# Side-chain swaps in a minibinder against a Deinococcus oxidoreductase

The target was a Gfo/Idh/MocA family oxidoreductase from Deinococcus. Its site spanned helices, loops and strands, mixing aromatic and aliphatic side chains with charged ones.

Target sequence: MQIALLDHGHWHRSMYLQAFEAIGQPFWNGSDAAQTNLEVMLRSRPELVVVLGTPQDMLREVEGCIEAGVAVAVEKPVGRHAAELEPLAALARQQGAFVTVAQPHLLGGFWDVCTPEAGGPLSHLRFRLVNGSPERYAAWGVPWVTHPDVAGGGALRNLGIHGIGAFLKATTGEVQVQSCVLSRRLFGMETEEYAAVTLSAGGVIGHIEVGYTVAVDDASDFELSGHRRDLSVRDDGQALTVFDRRAGQTRVQPVVPLARRYELFAAATVQAIQTGGPAPHSLDDHLAAMRVIDACYAAATWADA

Starting 65-residue minibinder: DEDEDERNLRIVREYMRLIREAERRGDPKLIDEYMDQLLKFLNTDDVRDSPEIWKIVDKFLYQFQ

All structures and binding effects described here were computed and would need confirming by experiment. Each round began from the best design so far, and swaps were carried forward only when they improved on it.

## Round 1: N to S at position 43

Against the starting design, this variant roughly tied on predicted affinity. In the binder's second helix, N43 had only grazed target Q18, A22 and E263. The shorter serine hydrogen-bonded to Q18, without an evident net benefit.

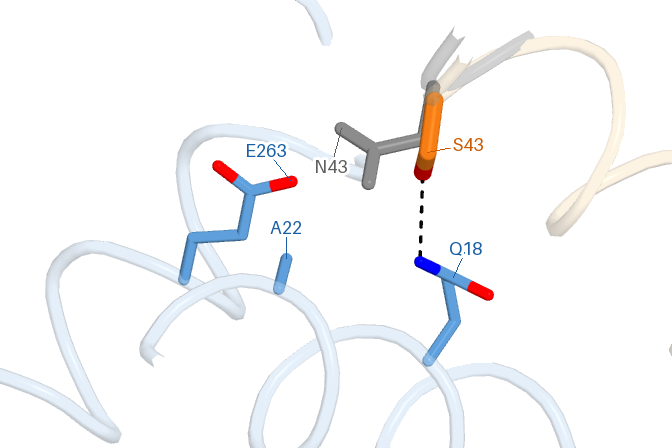
N to S at position 43, with the old side chain in gray, the new one in orange, and target Q18, A22 and E263 in blue. The close-ups each come from a single predicted structure, whose polar contacts are dashed; the discussion ignores those that don't recur across predictions.

## Round 2: D to L at position 36

The variant showed improved predicted binding, and the swap was kept. In the second helix, D36 had formed a salt bridge with target R13 and a hydrogen bond with S14. Leucine instead lay against target S14 and L17, while binder D32 took over the bridge to R13. The design probably benefited from adding nonpolar contact while retaining a charge pair.

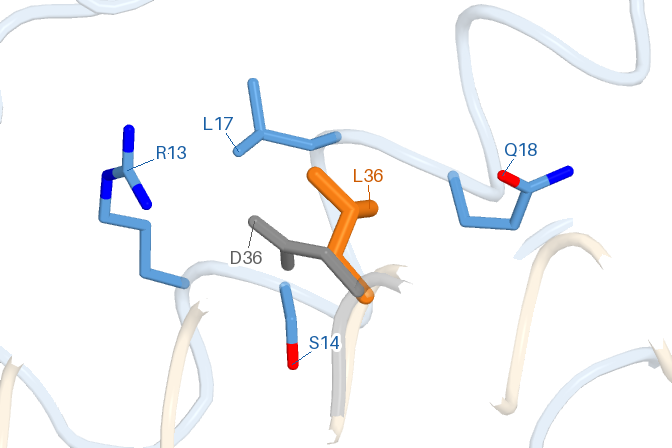
D to L at position 36, with target R13, S14, L17 and Q18.

## Round 3: D to N at position 58 and Q to D at position 63

When these third-helix swaps were modeled, the complex was stabilized, and both were carried forward. Binder N58 kept the aspartate's hydrogen bond to the backbone of target L258 and added one to that of G237, plausibly because an amide can donate as well as accept.

Binder D63 turned the glutamine's hydrogen bond with target R136 into a salt bridge. It also exchanged contacts with target N131, D217 and D218 for a bond to the G132 backbone and packing against S220. Neither swap was tested alone, so the gain could not be apportioned.

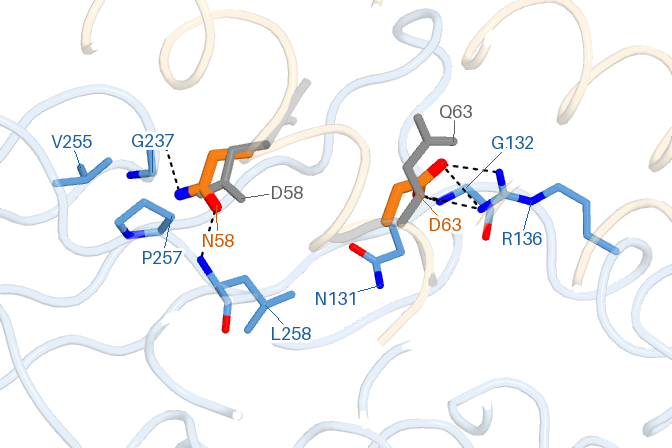
D to N at position 58 and Q to D at position 63, with target G132, R136, G237 and L258.

## Round 4: I to F at position 31 and M to L at position 35

For this binder, the pair was predicted to be binding-neutral. Both second-helix positions stayed hydrophobic and kept their partners, F31 resting on target W140 and L35 on target S14.

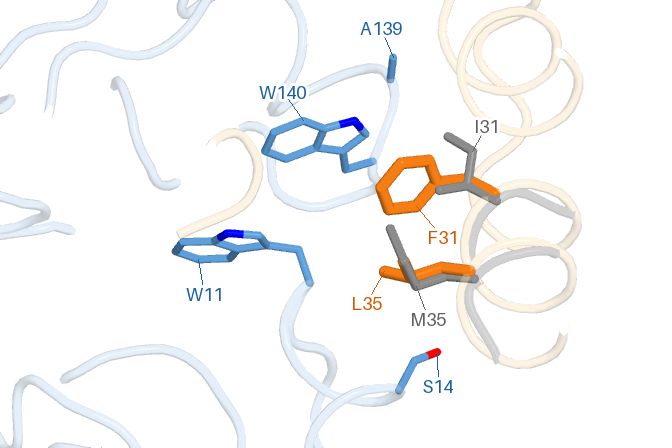
I to F at position 31 and M to L at position 35, with target S14 and W140.

## Round 5: L to R at position 61 and Y to W at position 62

Against the best design so far, this variant lost heavily on predicted affinity and was discarded. In the third helix, Y62 had nestled among target H105, L129, F222 and L258, its backbone bonded to N131. Tryptophan lay against target M15 and A259 instead. Binder L61 had only brushed target L258, whereas arginine reached W140, and binder E23 lost its salt bridge to target R136.

These changes suggested that the binder had shifted. The larger ring may not have fitted the tyrosine's pocket, although the new arginine could also have been responsible.

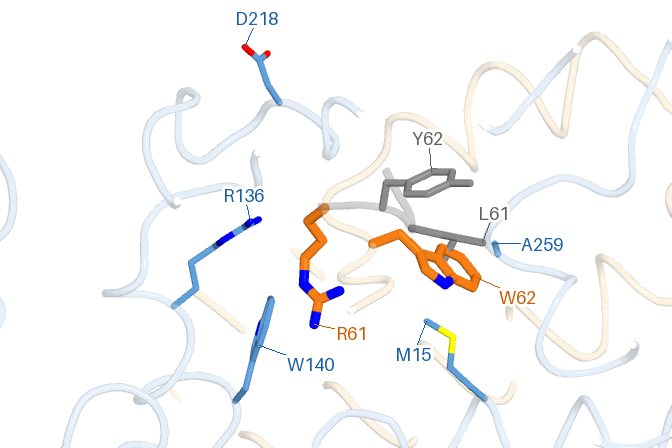
L to R at position 61 and Y to W at position 62, with the old binder laid onto the new pose beside target M15, W140 and A259.

## Round 6: L to K at position 39

The variant showed sharply reduced binding in the model and was dropped. Lysine occupied the same place on the second helix as leucine, against target S14, M15 and Q18, so the likely cost was partly burying a charge with no acidic partner. Farther away, binder K55 and K59 lost backbone hydrogen bonds to target Q238 and S220, respectively.

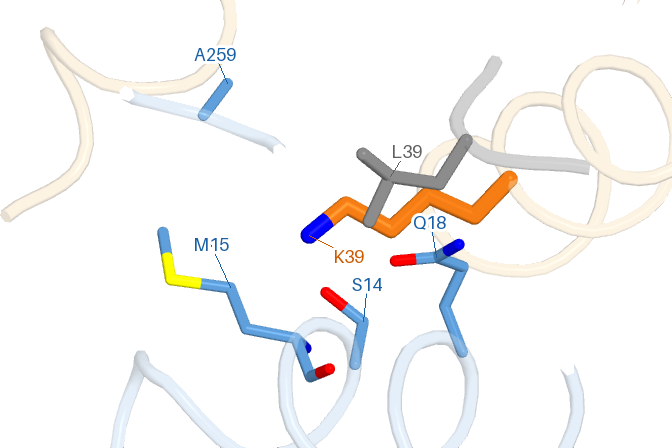
L to K at position 39, with target S14, M15 and Q18.

## Round 7: Q to T at position 65

When this swap was modeled, the stability of the complex was essentially unaffected. The binder's terminal glutamine had hydrogen-bonded to target H12, H105 and Y262. Threonine instead packed against target H105, L129, L159 and H162, perhaps trading polar bonds for packing of similar worth.

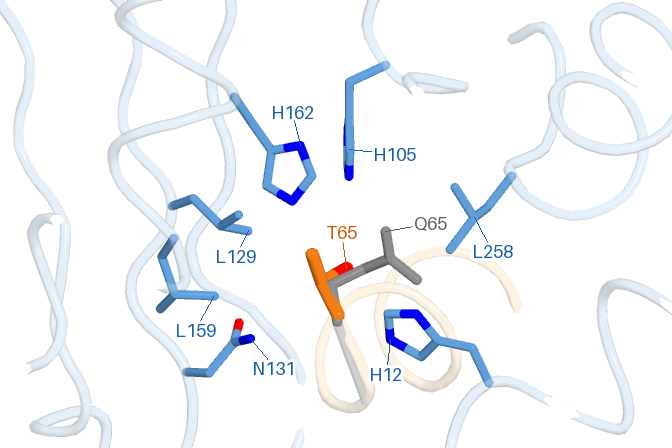
Q to T at position 65, with target H12, H105, L129, L159 and H162.

## Round 8: W to E at position 54 and Q to T at position 65

Together, these swaps were neutral for computed binding. Binder T65 repeated its contacts from the previous round. In the third helix, E54 leaned on target P257 as tryptophan had, suggesting that this contact did not need a large ring.

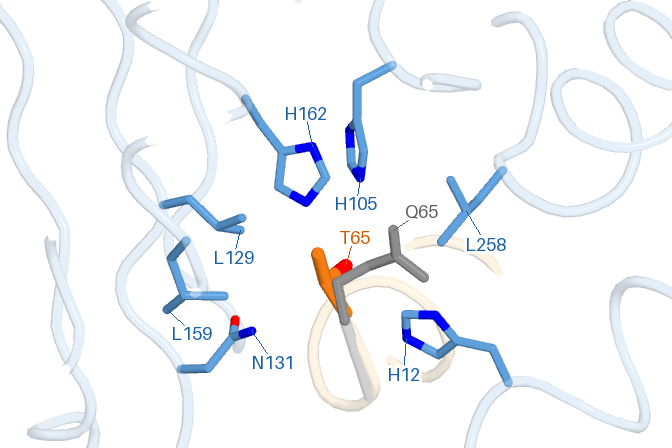
Q to T at position 65, with target H105, L129, H162 and L258.

## Round 9: I to F at position 31

This variant was about level with the best design so far on predicted affinity. Phenylalanine met target W140 just as isoleucine had, and pairing two aromatic side chains brought no apparent advantage.

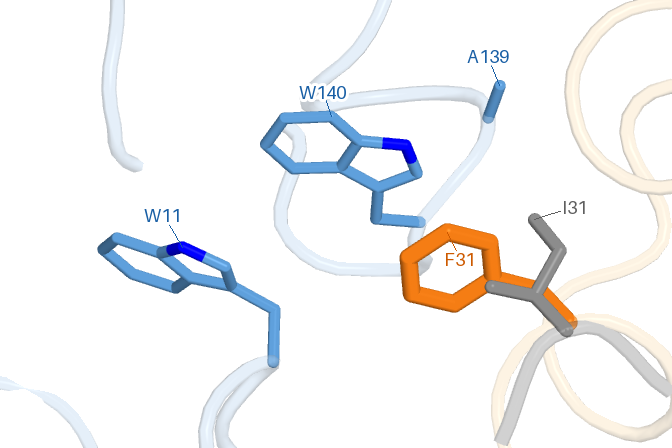
I to F at position 31, with target W11, A139 and W140.

## Round 10: D to E at position 3 and M to L at position 35

The variant showed essentially unchanged predicted binding. Position 3, in a binder loop, made no lasting target contact with either side chain. Binder L35 only skimmed target S14, where methionine had packed, at no evident cost.

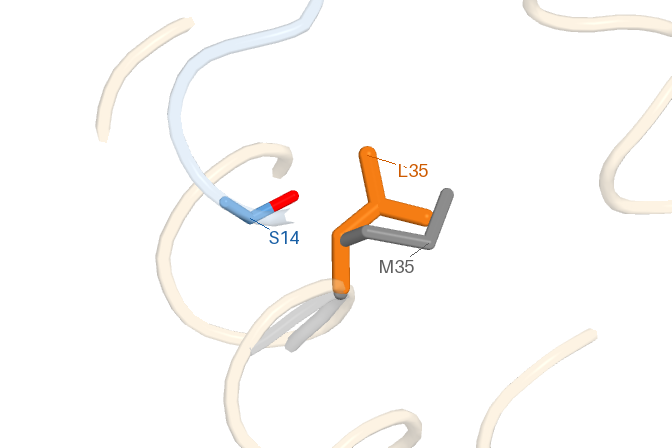
M to L at position 35, with target S14.

## Round 11: I to F at position 31 and Y to I at position 62

With both swaps, the modeled complex was about as stable as before. Binder F31 again met target W140. Binder I62 gave up target H105 and L129 but retained F222, L258 and the backbone bond to N131, and added packing against S220. A smaller hydrophobic residue thus appeared adequate in this pocket.

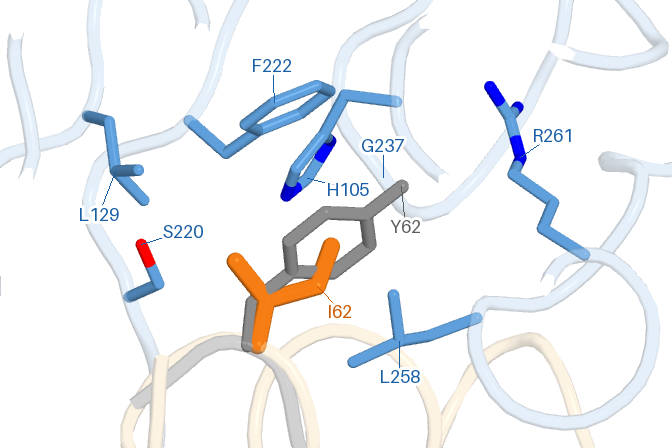
Y to I at position 62, with target H105, L129, S220, F222 and L258.

## Round 12: K to R at position 40 and W to E at position 54

For this binder, the pair neither helped nor hindered predicted binding. In the second helix, K40 had scarcely reached target Q18, whereas arginine formed a salt bridge with target E21. Binder E54 stayed against target P257. The new bridge may have been too exposed to water to contribute much.

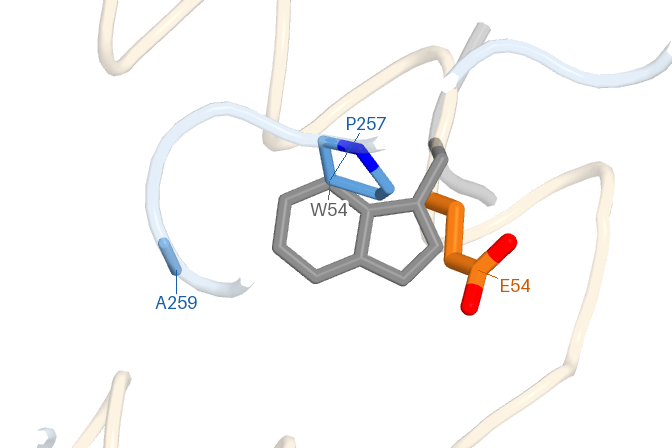
W to E at position 54, with target P257 and A259.

## Round 13: D to E at position 32 and K to R at position 40

Against the best design so far, the variant tied on computed affinity. In the second helix, the longer E32 preserved the salt bridge to target R13 and added packing against it. Binder R40 again paired with target E21 without a discernible gain.

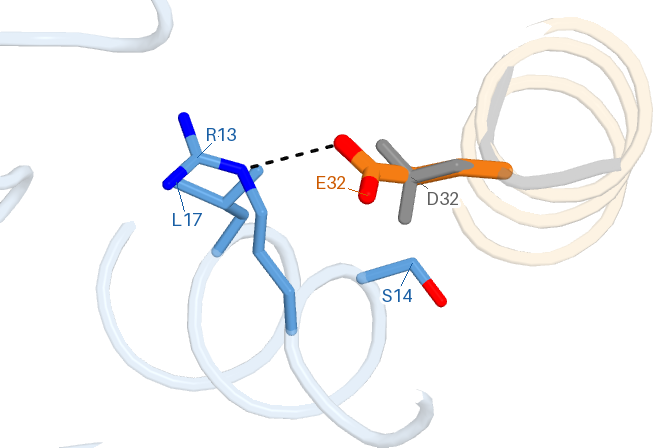
D to E at position 32, with target R13, S14 and L17.

## Round 14: K to F at position 55 and Q to N at position 65

The variant showed little change in predicted binding. In the third helix, F55 kept the lysine's packing and backbone bond with target Q238, neither of which requires a charge. The shorter binder N65 still bonded to target H105 but lost H12, L258 and Y262. The contacts did not explain why that loss was tolerated.

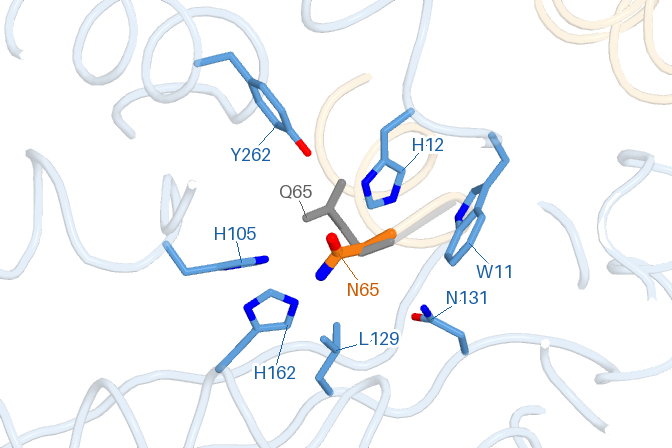
Q to N at position 65, with target H12, H105 and Y262.

## Round 15: E to Q at position 23 and K to Y at position 40

Modeling these swaps left the stability of the complex much the same. In the first helix, Q23 lost the salt bridge to target R136 but still lay against R136 and W140, hydrogen-bonding to W140 and D217. Binder Y40 packed and hydrogen-bonded with target E21. The new bonds may have offset the lost charge pair.

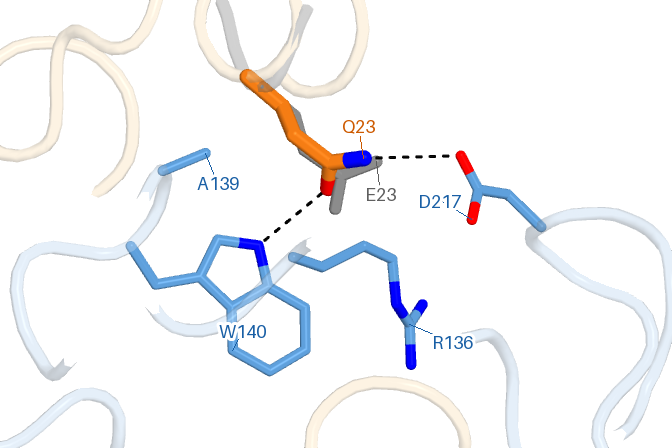
E to Q at position 23, with target R136, W140 and D217.

## The final design and what the target favored

The best design overall came from round 3 and carried D to L at position 36, D to N at position 58 and Q to D at position 63. It was predicted to bind better than the start, with a confidently modeled interface.

Final sequence: DEDEDERNLRIVREYMRLIREAERRGDPKLIDEYMLQLLKFLNTDDVRDSPEIWKIVNKFLYDFQ

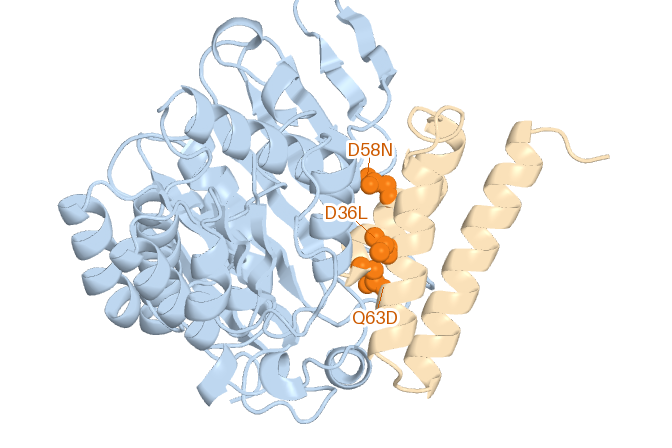
The final complex, with the target in pale blue, the binder in pale orange and side chains that differ from the start as orange spheres.

The predictions favored leucines at binder positions 36 and 39 against the target helix spanning S14 to Q18, an acid at 32 for target R13, and a hydrophobic residue at 31 for target W140. On the binder's third helix, they favored an amide at 58, bonding to the target backbone, together with an acid at 63 facing target R136. Position 62 accepted tyrosine or isoleucine against target F222 and L258.

Binder positions 23, 35, 40, 43, 54, 55 and 65 tolerated the alternatives tried, but extra contacts there brought no predicted gain. The changes to avoid were lysine at 39 and the combination of arginine at 61 with tryptophan at 62.